# Reading substitutions in a minibinder against an Abi family protein

The starting design is a helical minibinder of 74 residues that lays its first two helices against an Abi family protein from an uncultured Faecalibaculum species. Structures and outcomes alike come from a prediction model, with nothing measured in a lab.

Target sequence: MEGVYIEHLYQIFLFDCRLRSITRDALEMVELQMKSSLSALLTEKYGPFGYLNSNNFAAPSANQTVSRHSSIIHRCSQDIVHHYDKSHRTHSSFIQPVPFSIAVEYLSFGTLNELYKIMHKQDRKDLADRFGYKSEYIGSWLSALAALRNMCCHHTTLFNRPLKKAPKLLKEDKTASARYPGKLFSAFLIMKRLLETANQPFWVDICQRLDEVFAQNESLIHPDCAGFPEDWMGYLSADPFL

Starting binder: SESKKIDKAILTIQYEVNFLKWWAKKNMDRKSLKQNIKFALKIVESYKKNAELTEEQLKEFEEKEKKLKELLKS

Folding the sequences together gives this model.
């Protein structure tokens, strides 16, 4: 009895590790897509250094004592310096700012999320249009995925915990997530949507890896503990007629 | 360590001093330049007031503060 219990705990731990790895890989691809699209948009509209100009972003509200733009630029500086600290000993040789096409590659997902939140309404719409969704959905999805990425960095289990921040779901996706709308499955639904046109082979691989990890653990783990319905593969497939 | 975090903050402020100097020379968007200078000064002030700094770290922050104040006046 005790030996079987310990073996089951170890199998659950390994399952969560694999699920976490799959989730991180999906998040990484979303991050790359978002960085590419954001870099292209802001550079096209405002030039390579336009991200430093507060006029290209929403004005602070009357209640703000500190500019959100200045705070986010400081976070960009931290992210850039963190990268170069790993590679170089000093940044004293910089005589001009890093262009956004380079800077964006070093930004954390959290910094990307904050930058999106201060963009002009039209710029948020233009970015969202590149993904095919409304800007309010993109904003919600970035917030949810940034929180999920942080969850993946902690020692706590992933599979049986609600998302810290539940994404706003499209009408089409609410049925799939109806029983457990704030669990991991909803994050996979929106990641599918962010990747579906440009990343078909990658997403097929993600779905196959999910299927394998659930099948290999079916005696101990029911997918609904992570919010996955019985027909989850149909909802996540790369070519859904929906 | 806390001392390594303070050293990274000094590097971050140095990076910002460098691009703020560049920005000032270009004479573009003076309002945004002032906002970033003031934010960097708030960070330096916070470290000087609240952190246990070595003599060398304090000297570094004071040097950065001087440069930032000079930029703000220009």
């Amino acid at each position: 009895m005790e030996g079987v219990y310990i073996e089951h705990l170890y199998q659950i731990f390994l399952f969560d590790c694999r699920l976490r790895s799959i989730t991180r890989d999906a998040l990484e691809m979303v991050e790359l897509q978002m960085k590419s699209s954001l870099s292209a948009l802001l550079t096209e509209k405002y030039g390579p250094f336009g991200y430093l100009n507060s006029n290209n972003f929403a004005a602070p509200s009357a209640n703000q004592t500190v500019s959100r733009h200045s705070s986010i630029i400081h976070r960009c500086s931290q992210d850039i310096v963190h990268h170069y600290d790993k590679s170089h000993r000093t940044h004293s040789s910089f005589i001009q700012p890093v262009p956004f096409s380079i800077a964006v590659e070093y930004l954390s997902f959290g910094t990307l999320n904050e930058l999106y939140k201060i963009m002009h309404k039209q710029d948020r719409k233009d970015l969202a249009d590149r993904f095919g969704y409304k800007s309010e959905y993109i904003g919600s999805w970035l917030s949810a995925l940034a929180a999920l990425r942080n969850m993946c960095c902690h020692h706590t289990t992933l599979f049986n915990r609600p998302l810290k921040k539940a994404p706003k779901l499209l009408k089409e996706d609410k049925t799939a997530s109806a029983r457990y709308p704030g669990k991991l499955f909803s994050a996979f639904l929106i990641m599918k949507r962010l990747l579906e046109t440009a990343n078909q082979p990658f997403w097929v691989d993600i779905c196959q890896r999910l299927d394998e990890v659930f099948a290999q653990n079916e005696s101990l783990i029911h997918p609904d503990c992570a919010g996955f319905p019985e027909d989850w593969m149909g909802y996540l497939s790369a070519d859904p007629f929906l | 360590s806390e001392s390594k975090k303070i050293d990274k903050a000094i590097l971050t402020i140095q990076y910002e001093v460098n691009f703020l100097k560049w920005w000032a020379k270009k004479n573009m968007d003076r309002k945004s330049l002032k906002q970033n200078i003031k934010f960097a000064l708030k960070i330096v002030e916070s470290y000087k007031k609240n952190a246990e700094l070595t003599e060398e770290q304090l000297k570094e922050f004071e040097e950065k503060e001087k440069k930032l104040k000079e930029l703000l006046k220009s």

On binder helix 1, Tyr15, Phe19, Trp22 and Trp23 cover a largely nonpolar stretch of the target, while Lys8 and Glu16 make polar contacts. Asp29, in the following loop, reaches target Asn55, and helix 2 lies along the target helix carrying Ser70 and His74.

Each mutant is compared with the parent sequence, meaning the best design so far. All substitutions are in the binder.

## Mutant 1: p.Glu16Met and p.Asp29Ser

What happens when both acidic side chains become neutral?

Prediction: The mutant binds far more weakly, and the parent sequence stays. Glu16 in helix 1 hydrogen-bonds to target His74 and Ser77, and Asp29 to target Asn55. Methionine is a poor hydrogen-bond partner and serine has less reach, so either loss could matter. The mutant has no reliable placement, and the two effects cannot be separated.

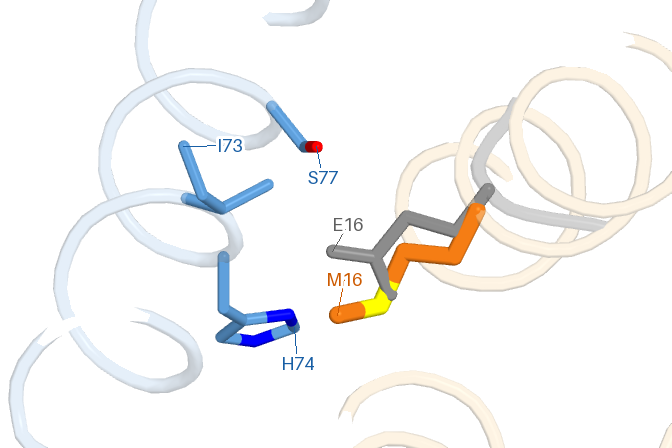
The p.Glu16Met site, overlaid on the parent's pose near target Ile73, His74 and Ser77, with the old side chain gray, the new one orange and target residues blue. Each close-up shows one of several predicted models, with close polar atoms joined by dashes; the text follows the consensus of the predictions, so the two can differ.

## Mutant 2: p.Phe19Asn

How does a small amide compare with an aromatic ring in helix 1?

Prediction: Binding is expected to be much weaker, so the substitution is dropped. Phe19 rests against target Leu52 and Pro97, whereas the mutant finds no dependable binding position. Asparagine is probably too small and polar for these hydrocarbon neighbours.

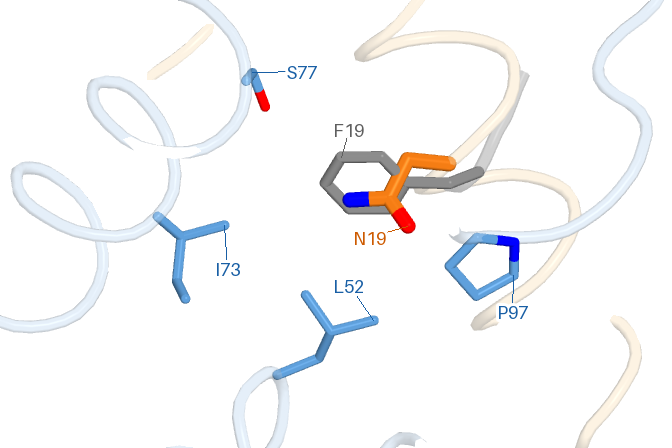
The p.Phe19Asn substitution overlaid on the parent's pose, with target Leu52, Ile73, Ser77 and Pro97.

## Mutant 3: p.Trp22Val

What follows from shrinking this helix 1 side chain while keeping it nonpolar?

Prediction: The mutant is predicted to bind more tightly and becomes the parent sequence. Valine keeps tryptophan's contacts with target Gln96 and Pro97 but no longer reaches target Phe49. Binder Tyr15 gains contact with target Gln96, while binder Asn18 and Asn36 lose hydrogen bonds. These changes do not readily explain the gain.

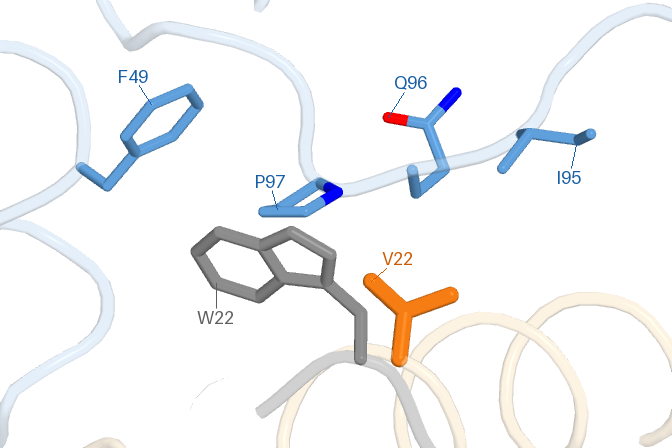
The p.Trp22Val substitution beside target Phe49, Ile95, Gln96 and Pro97.

## Mutant 4: p.Leu11Ile and p.Phe19Asn

How does the design fare with these two changes in helix 1?

Prediction: It is computed to bind far more weakly, and neither substitution is kept. The binder shifts to a different pose. Ile11 loses leucine's contact with target His91 and has no stable partner. Asn19 leaves the Leu52 and Pro97 patch of the target and hydrogen-bonds to target Thr90 and His91. Given mutant 2, losing the ring may be enough to explain this.

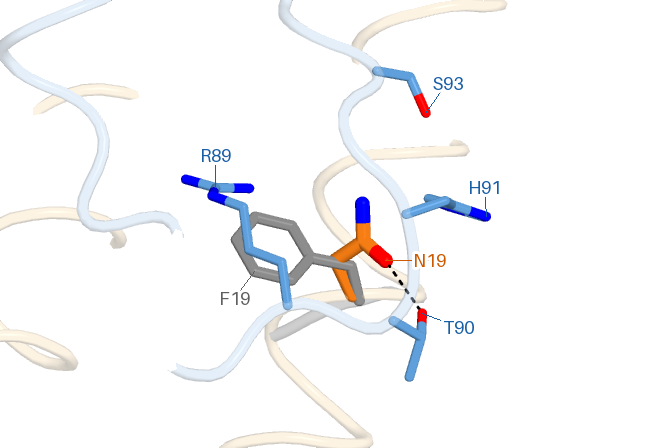
The p.Phe19Asn site, with the parent binder overlaid on the mutant's pose near target Arg89, Thr90, His91 and Ser93.

## Mutant 5: p.Asn36His

What does an imidazole ring do in place of an amide in helix 2?

Prediction: Modelled binding is tighter, and His36 joins Val22 in the parent sequence. Asn36 only grazes target Ser70 and Ile73. Histidine packs against both and hydrogen-bonds to target Ser70 and the backbone of target Leu52. Binder Gln35 and Ile43 also gain contacts. The larger ring plausibly fills spare room while satisfying the polar groups around it.

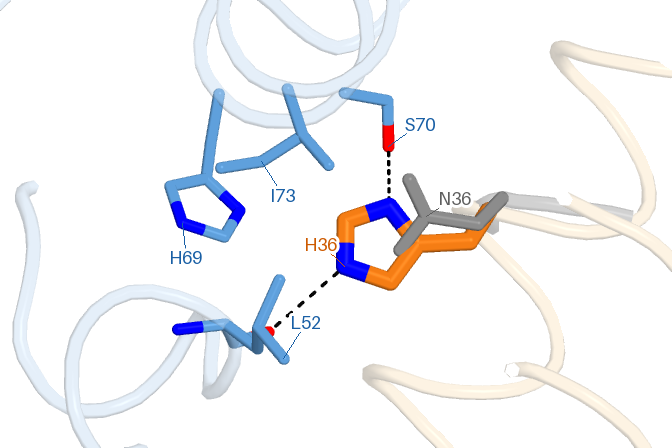
The p.Asn36His substitution among target Leu52, His69, Ser70 and Ile73.

## Mutant 6: p.Phe19Asn

How does this substitution behave with His36 present?

Prediction: Again the mutant is expected to bind much more weakly, so Phe19 stays. The ring's packing on target Leu52 and Pro97 gives way to no trustworthy pose. The added contacts on helix 2 apparently cannot compensate.

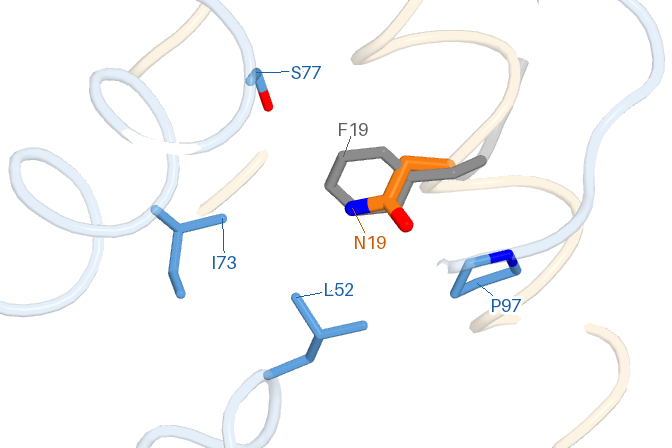
The p.Phe19Asn substitution overlaid on the His36 parent's pose, with target Leu52, Ile73, Ser77 and Pro97.

## Mutant 7: p.Phe39Tyr

What is the effect of adding a hydroxyl to this helix 2 ring?

Prediction: Computed binding is about the same, and the parent sequence is retained. Both rings lie against target Val66, Ser70, Ser71 and His74, and the hydroxyl finds no hydrogen bond to the target. Binder Leu11 and Tyr15 gain contacts, while Val22 loses target Pro97. The shared ring seems to do the work.

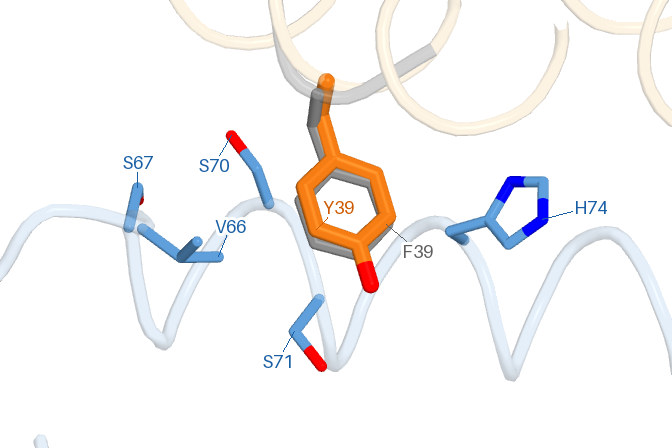
The p.Phe39Tyr substitution against target Val66, Ser67, Ser70, Ser71 and His74.

## Mutant 8: p.Gln35Glu

What happens when this helix 2 amide becomes an acid?

Prediction: The mutant is predicted to bind about as tightly and is not carried forward. Glutamate keeps the hydrogen bond to target Ser54, whose hydroxyl can partner either group. The bond from the binder's backbone to target Ser70 disappears, and binder His36 trades its bond to target Leu52 for packing on target His74.

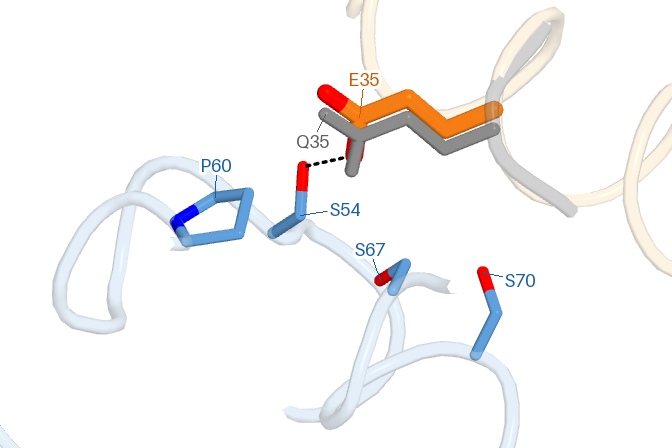
The p.Gln35Glu substitution near target Ser54, Pro60, Ser67 and Ser70.

## Mutant 9: p.Gln14His

How does histidine compare with glutamine at this helix 1 position?

Prediction: Expected binding is far weaker, so Gln14 remains. Neither side chain touches the target consistently. Elsewhere, binder Tyr15 loses target Ile80, Val22 loses target Pro97 and Gln35 loses its bond to target Ser70, while Leu11 gains target Val81. Helix 1 may sit differently, but the contacts leave so large a drop unexplained.

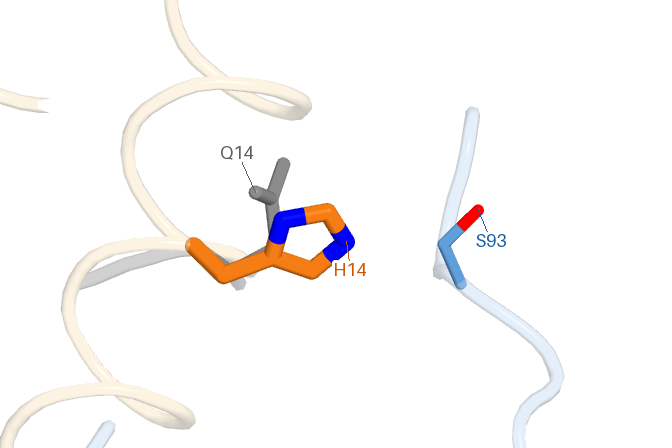
The p.Gln14His substitution with target Ser93.

## Mutant 10: p.Ile43Val

What does trimming one carbon from this helix 2 residue do?

Prediction: Modelled affinity is essentially unchanged, and Ile43 is kept. Both branched side chains pack against target His74, suggesting that the extra carbon contributes little.

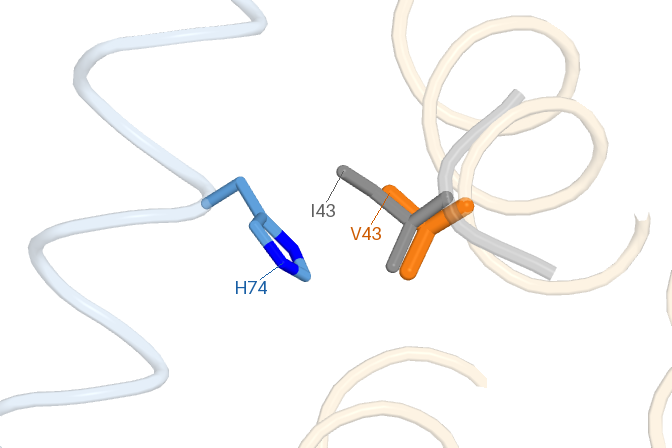
The p.Ile43Val substitution beside target His74.

## Mutant 11: p.Asp29Glu

What happens when the loop's acidic side chain grows longer?

Prediction: The mutant is predicted to bind far more weakly and is set aside. Asp29 hydrogen-bonds to target Asn55, but with glutamate no convincing complex forms. Charge is preserved, so aspartate's length or its influence on loop shape probably matters. That would also fit mutant 1, which has serine here.

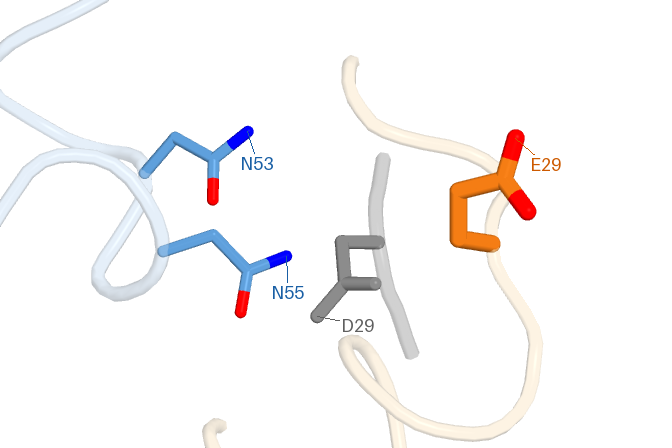
The p.Asp29Glu substitution overlaid on the parent's pose, with target Asn53 and Asn55.

## Mutant 12: p.Val22Trp and p.Phe39Tyr

What results from restoring tryptophan in helix 1 alongside tyrosine in helix 2?

Prediction: The pair is computed to bind more tightly, and both enter the parent sequence. Trp22 adds target Phe49 to valine's contacts with Gln96 and Pro97, while Tyr39 keeps phenylalanine's partners. Binder Tyr15 gains packing on target Phe94 and a bond to the target's Val98 backbone, and binder Asn18 regains its bond to the target's Phe94 backbone.

Tyr39 alone changes little in mutant 7, which points to tryptophan or the combination. Since valine is favored in mutant 3, the preference at position 22 appears to depend on the rest of the binder.

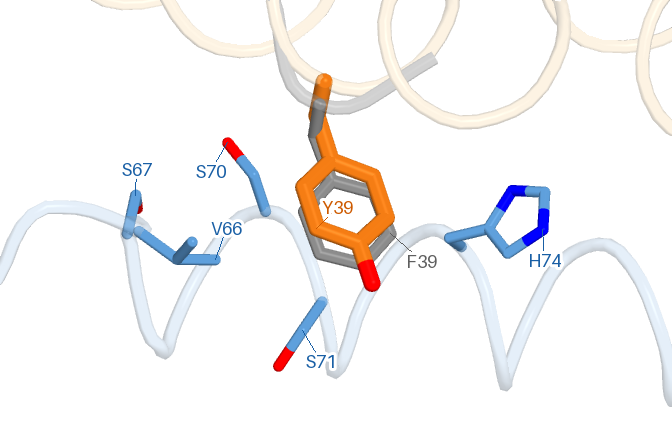
The p.Phe39Tyr site in the double mutant, with target Val66, Ser67, Ser70, Ser71 and His74.

## Mutant 13: p.Tyr15Thr and p.Gln35Leu

How do threonine in helix 1 and leucine in helix 2 fare together?

Prediction: Much weaker binding is expected, and the parent sequence stands. Tyr15 packs against target Ser77, Ile80, Val81, Phe94 and Val98, while Gln35 hydrogen-bonds to target Ser54. The mutant has no reliable pose. Threonine is probably too short to span that surface, and leucine's side chain cannot hydrogen-bond, but their shares are unknown.

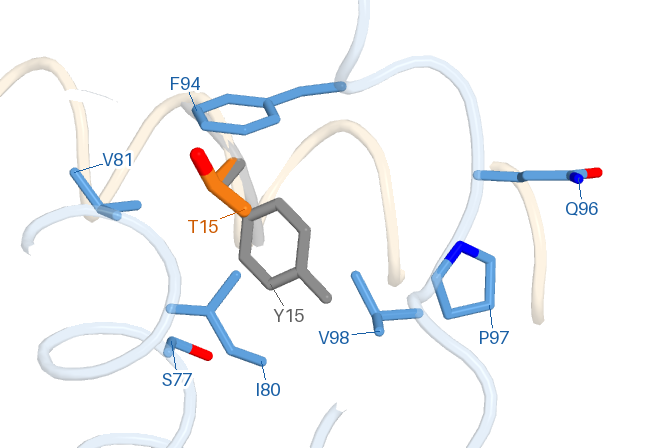
The p.Tyr15Thr site overlaid on the parent's pose, with target Ser77, Ile80, Val81, Phe94 and Val98.

## Mutant 14: p.Tyr15Ile

What does a branched, nonpolar side chain do at this position?

Prediction: This mutant is modelled as binding far more weakly, so Tyr15 stays. Of tyrosine's partners, isoleucine retains only target Val81, and the bond to the target's Val98 backbone is gone. Binder Lys8 and Asn18 also lose hydrogen bonds, despite gains by Leu11, Phe19 and Ser32. Nonpolar character alone seems insufficient without the ring's reach.

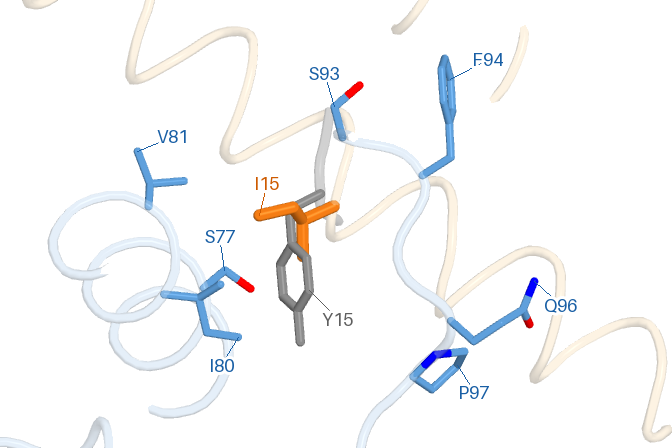
The p.Tyr15Ile substitution near target Ser77, Ile80, Val81, Phe94 and Pro97.

## Mutant 15: p.Trp23Tyr and p.Leu58Arg

What follows from a smaller aromatic in helix 1 and a positive charge in helix 3?

Prediction: Computed binding barely changes, and neither substitution is adopted. Tyr23 keeps tryptophan's contact with target Leu52 but not with Asn53, so a smaller ring may suffice. Position 58 has no lasting target contact as leucine or arginine. Binder Lys8 loses its salt bridge to target Asp85 without evident net cost.

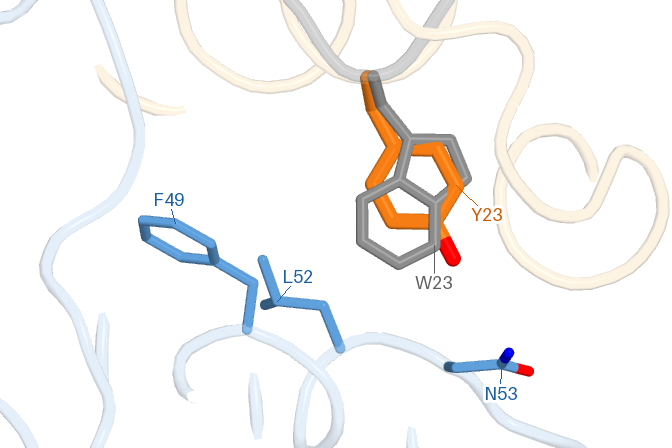
The p.Trp23Tyr substitution beside target Phe49, Leu52 and Asn53.

## The resulting design

Mutant 12 is the best overall. It differs from the start by p.Asn36His and p.Phe39Tyr and is predicted to bind much more tightly, with a confidently modelled interface.

Final binder: SESKKIDKAILTIQYEVNFLKWWAKKNMDRKSLKQHIKYALKIVESYKKNAELTEEQLKEFEEKEKKLKELLKS

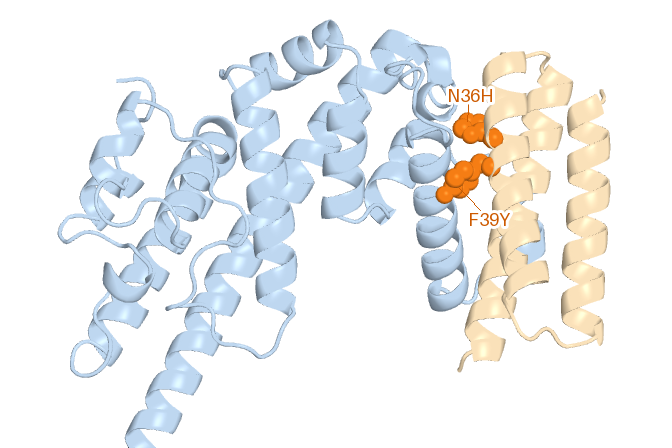
The whole final complex, with the target pale blue, the binder pale orange and side chains that differ from the start as orange spheres.

## What this target wants from a binder

The predictions favor aromatic rings on binder helix 1: Tyr15 across target Ile80, Val81, Phe94 and Val98, and Phe19 against target Leu52 and Pro97. On helix 2, they favor His36, which both packs and hydrogen-bonds near target Ser70. In the loop they favor Asp29, facing target Asn55. Binder Glu16 and Lys8 supply further polar contacts, though neither is changed on its own.

Other binder positions look more tolerant: phenylalanine or tyrosine at 39, glutamine or glutamate at 35, isoleucine or valine at 43, and apparently tryptophan or tyrosine at 23. Position 22 takes valine or tryptophan depending on context, with tryptophan favored alongside His36 and Tyr39.

The predictions argue against smaller, nonaromatic residues at binder positions 15 and 19, a longer acid at 29, and histidine at 14, even though that position makes no steady contact with the target.